# Fitting a minibinder to a Corynebacterium DUF6968 protein

A site that combines an exposed strand with a greasy helix poses two chemical problems. Backbone groups need hydrogen-bond partners when they lose their water, while nonpolar side chains need neighbours of matching shape. Here a 66-residue minibinder faces such a site on a DUF6968 domain-containing protein from Corynebacterium.

Target sequence: MAFIETPVLQRVLQKLDGSSIEILVSAPVLEGQDWFTNWSIKGLEDGDVNLSSGGIDSMQSMMFALSAIGDRIAAEQQELLFMGSESLQLLRTAPPIEPDLWSASVQAPTA

Starting binder: SPELYQLLSIYLVRPKDGDDKLVMFQENEKGDKIATVLSSMTQELKIVSYEEGKEIVENSKILNKN

Predicted complex (target, then binder):
């Protein structure tokens, strides 16, 4: 069974050799008093990543998962493309913009 | 793998009722478009039509835009 059995989000990135990196994200799930979002990155040079990001609610869990994915991809030493562009448009961890709001940086352009 | 929708864009928004939402627009290989919405109030992720996702964003303050 795959680590992510029922993904709700996908992102595919291309390596220069023509192979792909696949990002999958599950829906947040309440476990005890905390929420967890499972995610995976397949096709990395050092092997697949299968992790879970926790939060005090579903929104925080999801935002932390998306930011962790972006941070991991940014650490990858090989050149990656999204739909032919070097602009990957992934979230990254950043300081809060407003102290009383949800906080994570969004680097994706507005559509 | 089951057919999946690729994430294209993410909006963090505040509708007038204050139920902040994460709206994630997606597209599959055939060009079909949907949106996935996470509600702060319900804490549940729900798939909606692309048009409903657009309406939510259009009627809300966009929090992740400078």
């Amino acid at each position: 069974m795959a680590f992510i059995e029922t993904p709700v989000l996908q992102r595919v990135l291309q390596k220069l050799d023509g192979s792909s990196i696949e990002i999958l994200v599950s829906a947040p799930v309440l476990e005890g008093q905390d929420w967890f979002t499972n995610w995976s990155i397949k096709g990395l040079e050092d092997g697949d990543v299968n992790l879970s990001s926790g939060g005090i609610d579903s929104m925080q869990s999801m935002m932390f998962a998306l930011s962790a994915i972006g941070d991991r991809i940014a650490a990858e030493q090989q050149e990656l493309l999204f739909m032919g562009s070097e602009s990957l448009q992934l979230l990254r961890t950043a300081p809060p913009i407003e102290p009383d709001l949800w906080s994570a940086s969004v680097q994706a352009p507005t559509a | 793998s089951p057919e999946l929708y690729q994430l294209l864009s993410i909006y963090l928004v505040r509708p007038k009722d204050g139920d902040d939402k994460l709206v994630m627009f997606q597209e599959n290989e055939k060009g079909d478009k949907i949106a996935t919405v996470l509600s702060s109030m319900t804490q549940e992720l729900k798939i909606v039509s692309y048009e409903e996702g657009k309406e939510i964003v259009e009627n809300s303050k966009i929090l992740n835009k400078n």

All structures here are predicted, and the binding outcomes are computed from them, not measured. Each design edits the template, meaning the best binder so far.

## 1. Y5F

Does it matter if Y5F removes a hydroxyl from a binder loop?

Prediction: Binding is about the same, and the template stays. Tyr5 only grazes target Leu9 and Gln10, and Phe5 grazes Gln10, so the hydroxyl appears to contribute little.

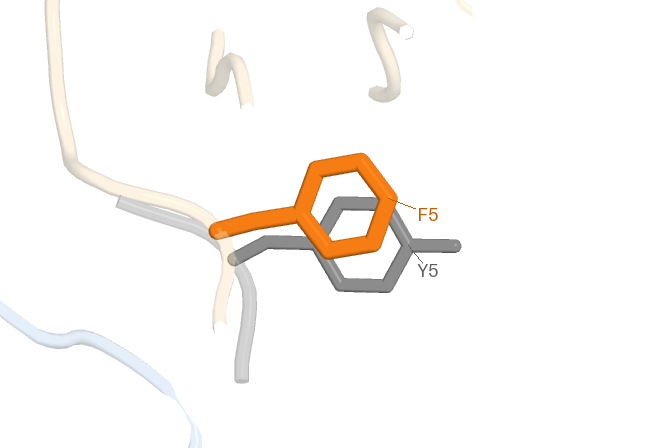
Y5F, with the old side chain gray and the new one orange; target residues, blue in other close-ups, are too distant to appear. These views use one predicted model apiece and draw its polar contacts as dashes; the discussion ignores those that don't recur across predictions.

## 2. Y11M

What follows when Y11M trades a ring for a flexible chain in the binder's first strand?

Prediction: Binding is weaker. Tyr11 has no lasting target contact, yet with methionine the binder cannot be placed reliably. The contacts do not explain this; the ring may support the binder's own fold.

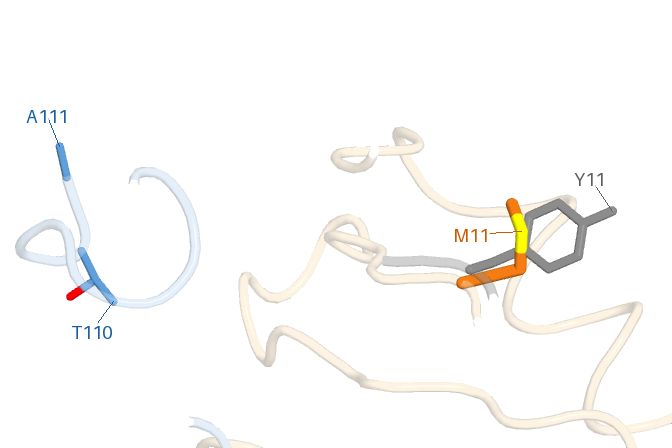
Y11M beside target Thr110 and Ala111.

## 3. L7Q+Y11K

How does the first strand take the polar pair L7Q+Y11K?

Prediction: The pair weakens binding. Binder Leu7 rests against target Leu9, and its backbone hydrogen-bonds to target Gln10 and Arg11. The edited complex is too uncertain to show what becomes of these contacts, and either edit could be responsible.

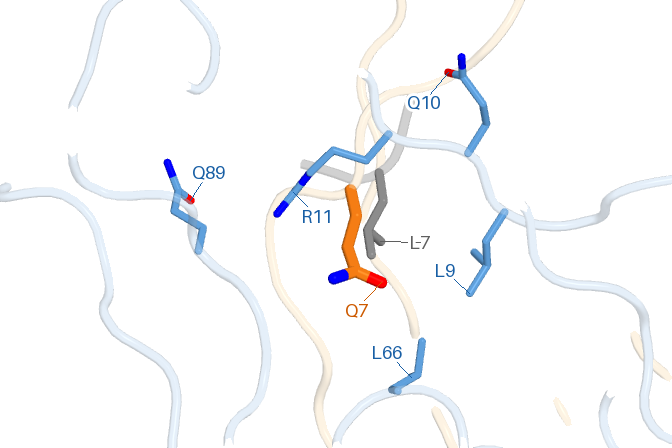
L7Q among target Leu9, Gln10, Arg11, Leu66 and Gln89.

## 4. Q6D+L22F

What if Q6D+L22F puts an acid in the first strand and a ring in the second?

Prediction: Weaker binding results, with no dependable docking arrangement. Binder Gln6 touches target Val12 and hydrogen-bonds to its backbone, while binder Leu22 meets target Met59, Met62 and Met63. Aspartate might lose the bond, or phenylalanine might crowd the methionines.

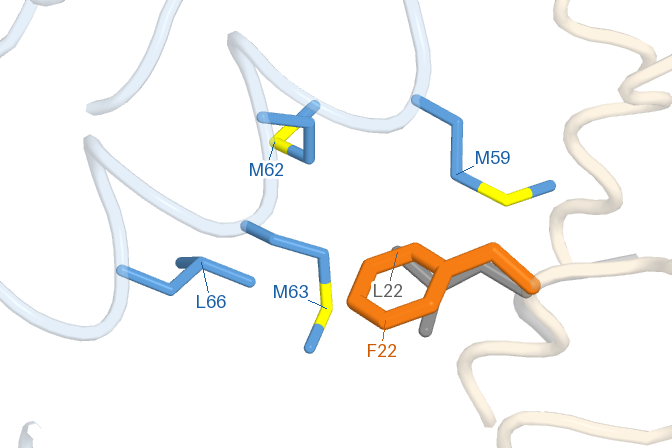
L22F with target Met59, Met62, Met63 and Leu66.

## 5. S39Q

How does S39Q, a longer polar side chain in the third strand, fare?

Prediction: It binds more weakly than the template. Binder Ser39 merely brushes target Ser58, and the glutamine version has no trustworthy placement. So faint a contact leaves the cause unclear.

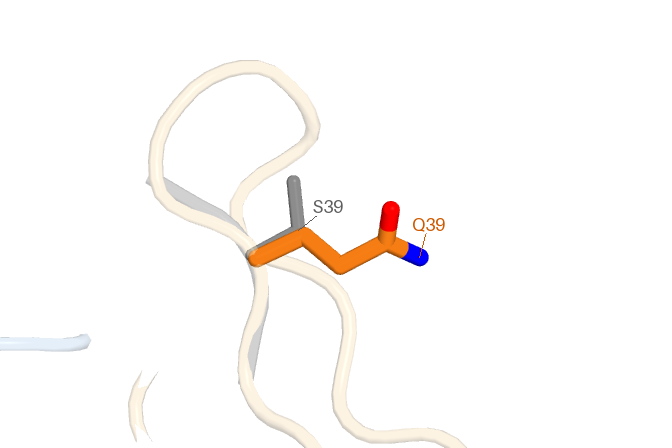
S39Q, with no target residue near enough to draw.

## 6. Q6N+Q26M

What happens when Q6N+Q26M shortens one strand glutamine and makes another nonpolar?

Prediction: Binding weakens, and the bound geometry becomes uncertain. Binder Gln6 and Gln26 hydrogen-bond to the target backbone at Val12 and Val8, respectively. Asparagine may fall short and methionine lacks the amide, but their effects cannot be separated.

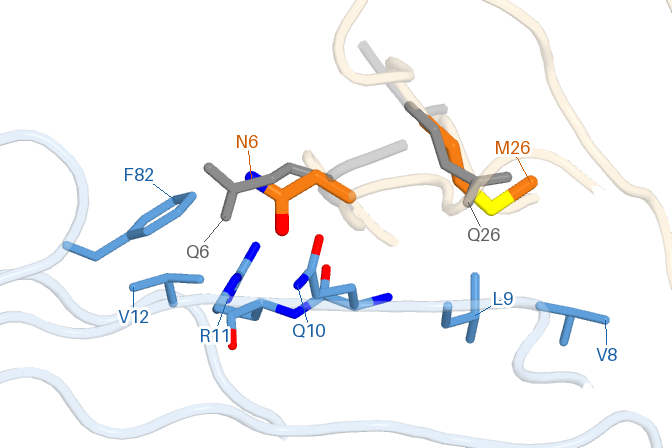
Q6N+Q26M along target Val8 through Val12, with Phe82.

## 7. R14Q

Does removing a first-strand charge with R14Q change anything?

Prediction: Binding is weaker, so the starting binder remains the template. Arg14 holds no steady contact with the target, and the edited binder finds no convincing position. The contacts offer no explanation.

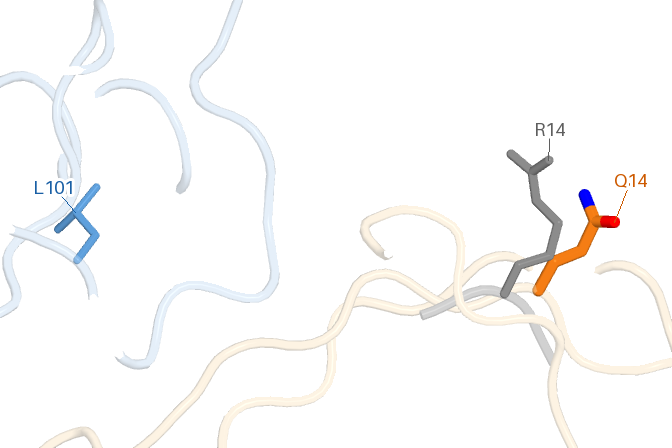
R14Q near target Leu101.

## 8. N64M

What does N64M do by replacing an amide with a thioether in the fifth strand?

Prediction: Binding is stronger, and this design becomes the template. Asn64 only skims target Val106, whereas Met64 lies against target Met63 and Leu91, plausibly burying more nonpolar surface. Elsewhere, binder Ser40 gains contact with target Met59 as binder Leu22 loses it, and binder Asn66 gains a hydrogen bond to the backbone of target Gln89.

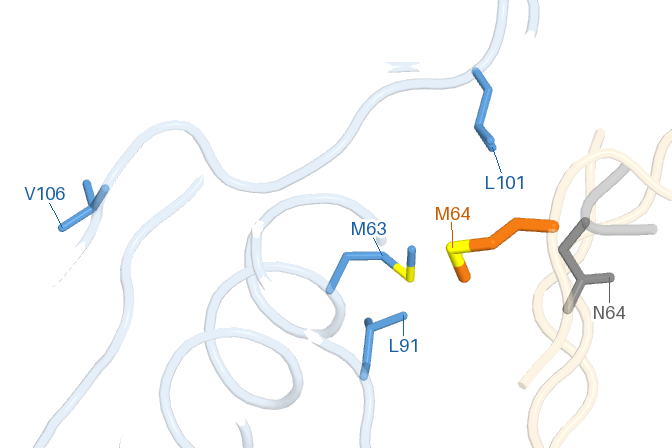
N64M with target Met63, Leu91, Leu101 and Val106.

## 9. M24F

How does the second strand respond to a rigid ring from M24F?

Prediction: Binding becomes far stronger, and the edit is carried forward. In the template, Met24 contacts only target Leu9; Phe24 also reaches target Met62 and Leu66. The ring probably fills the hydrophobic space between the target's strand and helix. Binder Leu22 regains target Met59, while binder Gln26 slips off target Leu9.

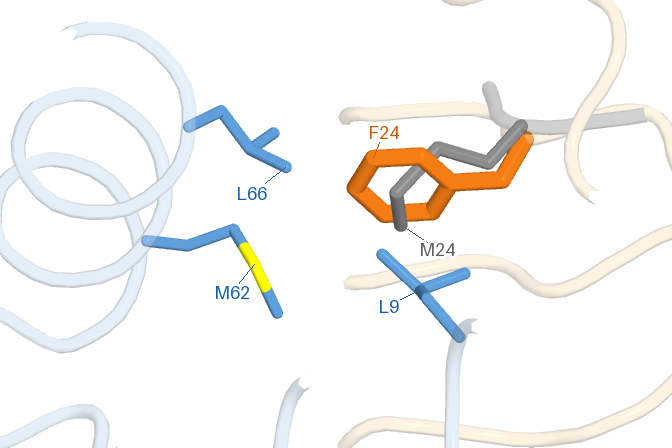
M24F with target Leu9, Met62 and Leu66.

## 10. L7K

What comes of placing a positive charge in the first strand with L7K?

Prediction: Far weaker binding follows. Binder Leu7 covers target Leu9 beside the backbone bonds joining the two proteins, but with lysine no reliable complex emerges. Burying a charge there is probably costly.

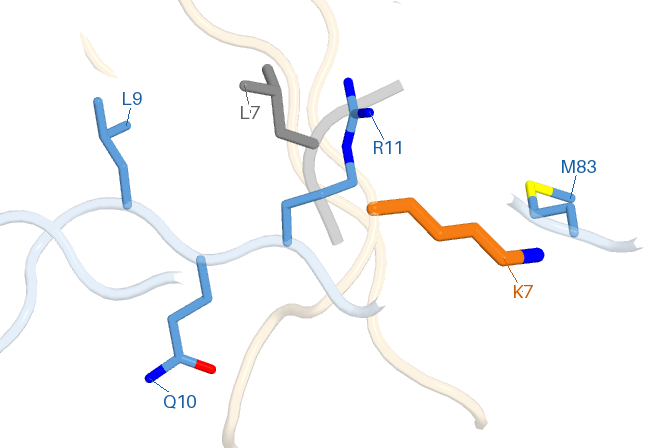
L7K beside target Leu9, Gln10, Arg11 and Met83.

## 11. Q6H+D17T

What is the effect of Q6H+D17T, which adds a ring to the first strand and removes a loop charge?

Prediction: This design binds more weakly. His6 only grazes target Gln10 and Val12, lacking glutamine's hydrogen bond, and binder Ser40 leaves target Met59. Neither Asp17 nor Thr17 steadily touches the target, so the lost bond is a plausible cause, though Q6H is not tested alone.

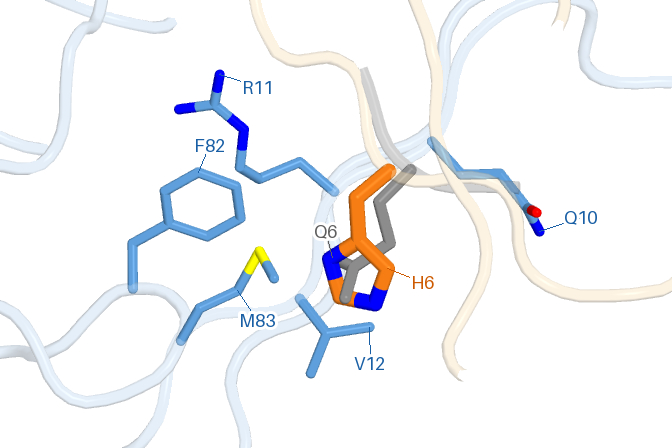
Q6H with target Gln10, Arg11, Val12, Phe82 and Met83.

## 12. L8K

How does lysine fare at another first-strand position, in L8K?

Prediction: Binding is essentially unchanged, and the template keeps leucine. Leu8 leans on target Phe82; Lys8 touches both Phe82 and Met83. Its hydrocarbon stem may stand in for leucine while its charge stays in water.

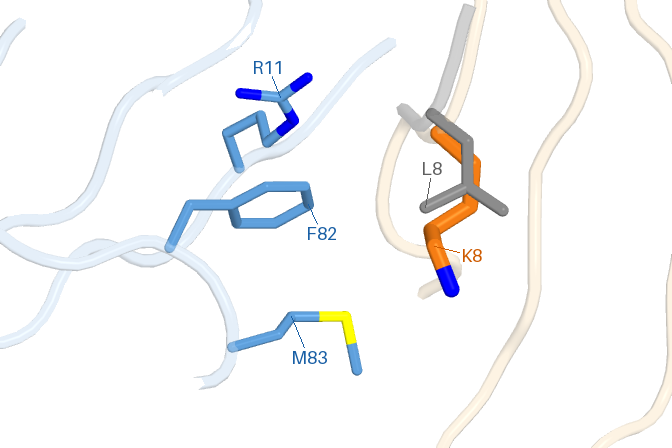
L8K near target Arg11, Phe82 and Met83.

## 13. L7V

What if L7V shortens a branched side chain in that strand?

Prediction: Binding holds about level, and the edit is not kept. Val7 preserves the contact with target Leu9 and the bonds to target Gln10 and Arg11, although binder Ser40 loses target Met59. Being nonpolar and well suited to strands, valine seems an adequate substitute.

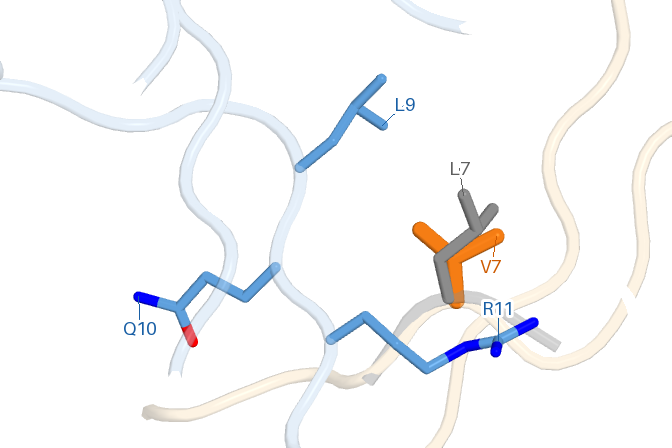
L7V alongside target Leu9, Gln10 and Arg11.

## 14. L45I+N66S

What does L45I+N66S do by shifting a branch in the fourth strand and shrinking the terminal residue?

Prediction: Together they give stronger binding, and both enter the template. Ile45 keeps leucine's contact with target Val8 and adds Ala27. Ser66 retains the hydrogen bond to target Gln89's backbone and nestles against Gln89 and Leu90 instead of Leu91.

Binder Leu8 and Ile10 also gain target Met83 and Leu66, respectively, and binder Gln43's backbone bonds to target Ser58, while binder Leu7 loses target Leu9. The fit seems to adjust broadly, and neither edit can take sole credit.

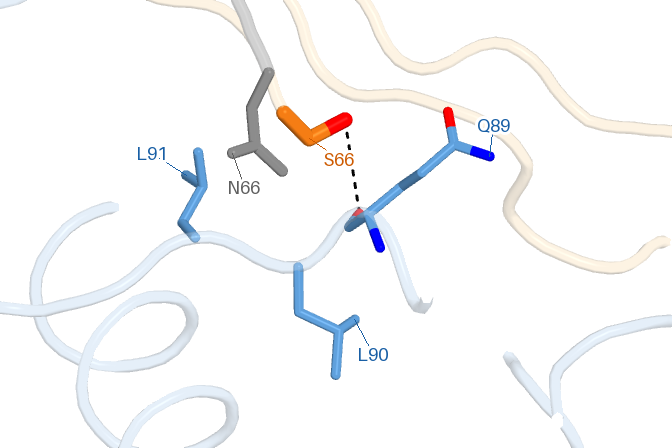
N66S with target Gln89, Leu90 and Leu91.

## 15. Q43K

What happens when Q43K exchanges an amide for an amine in the fourth strand?

Prediction: Binding is much weaker. Gln43 sits against target Trp35 and hydrogen-bonds with both the side chain and backbone of target Ser58. Lys43 touches both residues but makes none of those bonds, which likely explains the drop. Binder Ile45 and Ser66 also lose their packing against target Ala27 and Gln89, respectively.

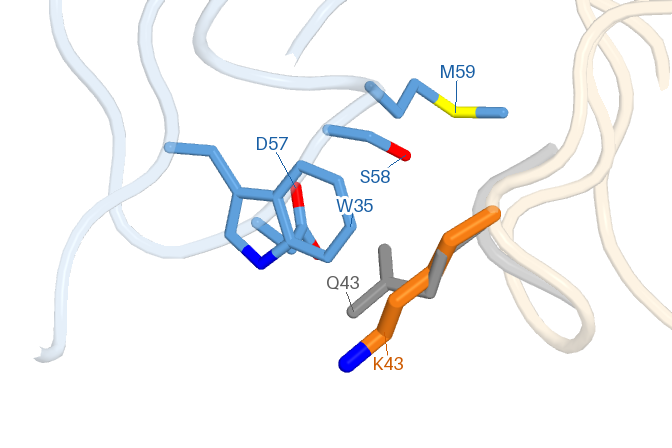
Q43K among target Trp35, Asp57, Ser58 and Met59.

## 16. L7M+L38F

How does L7M+L38F, replacing leucines in the first and third strands, turn out?

Prediction: Much weaker binding results, without a credible bound arrangement. Binder Leu7 pairs with the target strand, and binder Leu38 fits against target Ser58, Met59 and Met62. Phenylalanine may crowd that helix, or methionine may unsettle the pairing.

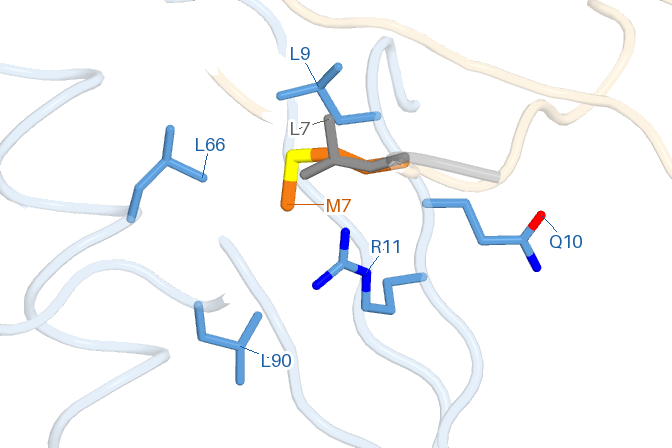
L7M with target Leu9, Gln10, Arg11, Leu66 and Leu90.

## What this target wants

The best binder is design 14, carrying M24F+L45I+N64M+N66S. Its interface is modelled with confidence, and its predicted binding is far stronger than the start's.

Final binder: SPELYQLLSIYLVRPKDGDDKLVFFQENEKGDKIATVLSSMTQEIKIVSYEEGKEIVENSKILMKS

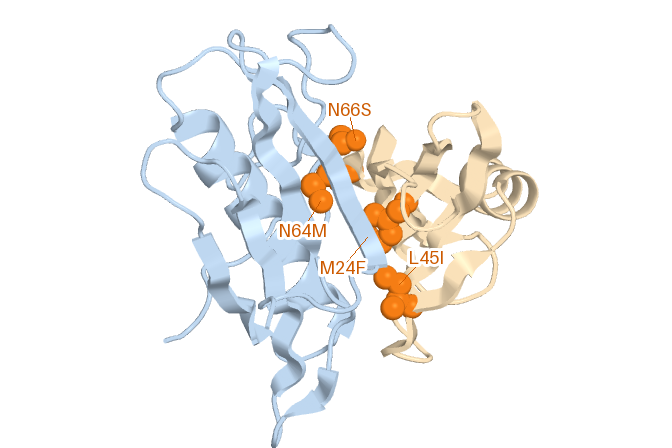
The final complex, with the target pale blue, the binder pale orange and the side chains changed by M24F+L45I+N64M+N66S as orange spheres.

The predictions favor nonpolar side chains over the target's hydrophobic face: an aromatic ring at binder position 24 and methionine at 64, alongside the retained Leu22 and Leu38. Binder Ile45 and Ser66 are favored as a pair.

They also favor hydrogen bonds around that core, with binder Gln6 and Gln26 reaching the target strand's backbone and binder Gln43 engaging target Ser58. Binder position 7 pairs with that strand and suits leucine or valine, while position 8 tolerates lysine.

The predictions argue most clearly against lysine at binder positions 7 and 43. Phenylalanine at 22 or 38 and replacements at 6 or 26 are suspect, though tested only in pairs. Binder Tyr11, Arg14 and Ser39 are best retained too, since the edits tried there weaken predicted binding despite little direct contact.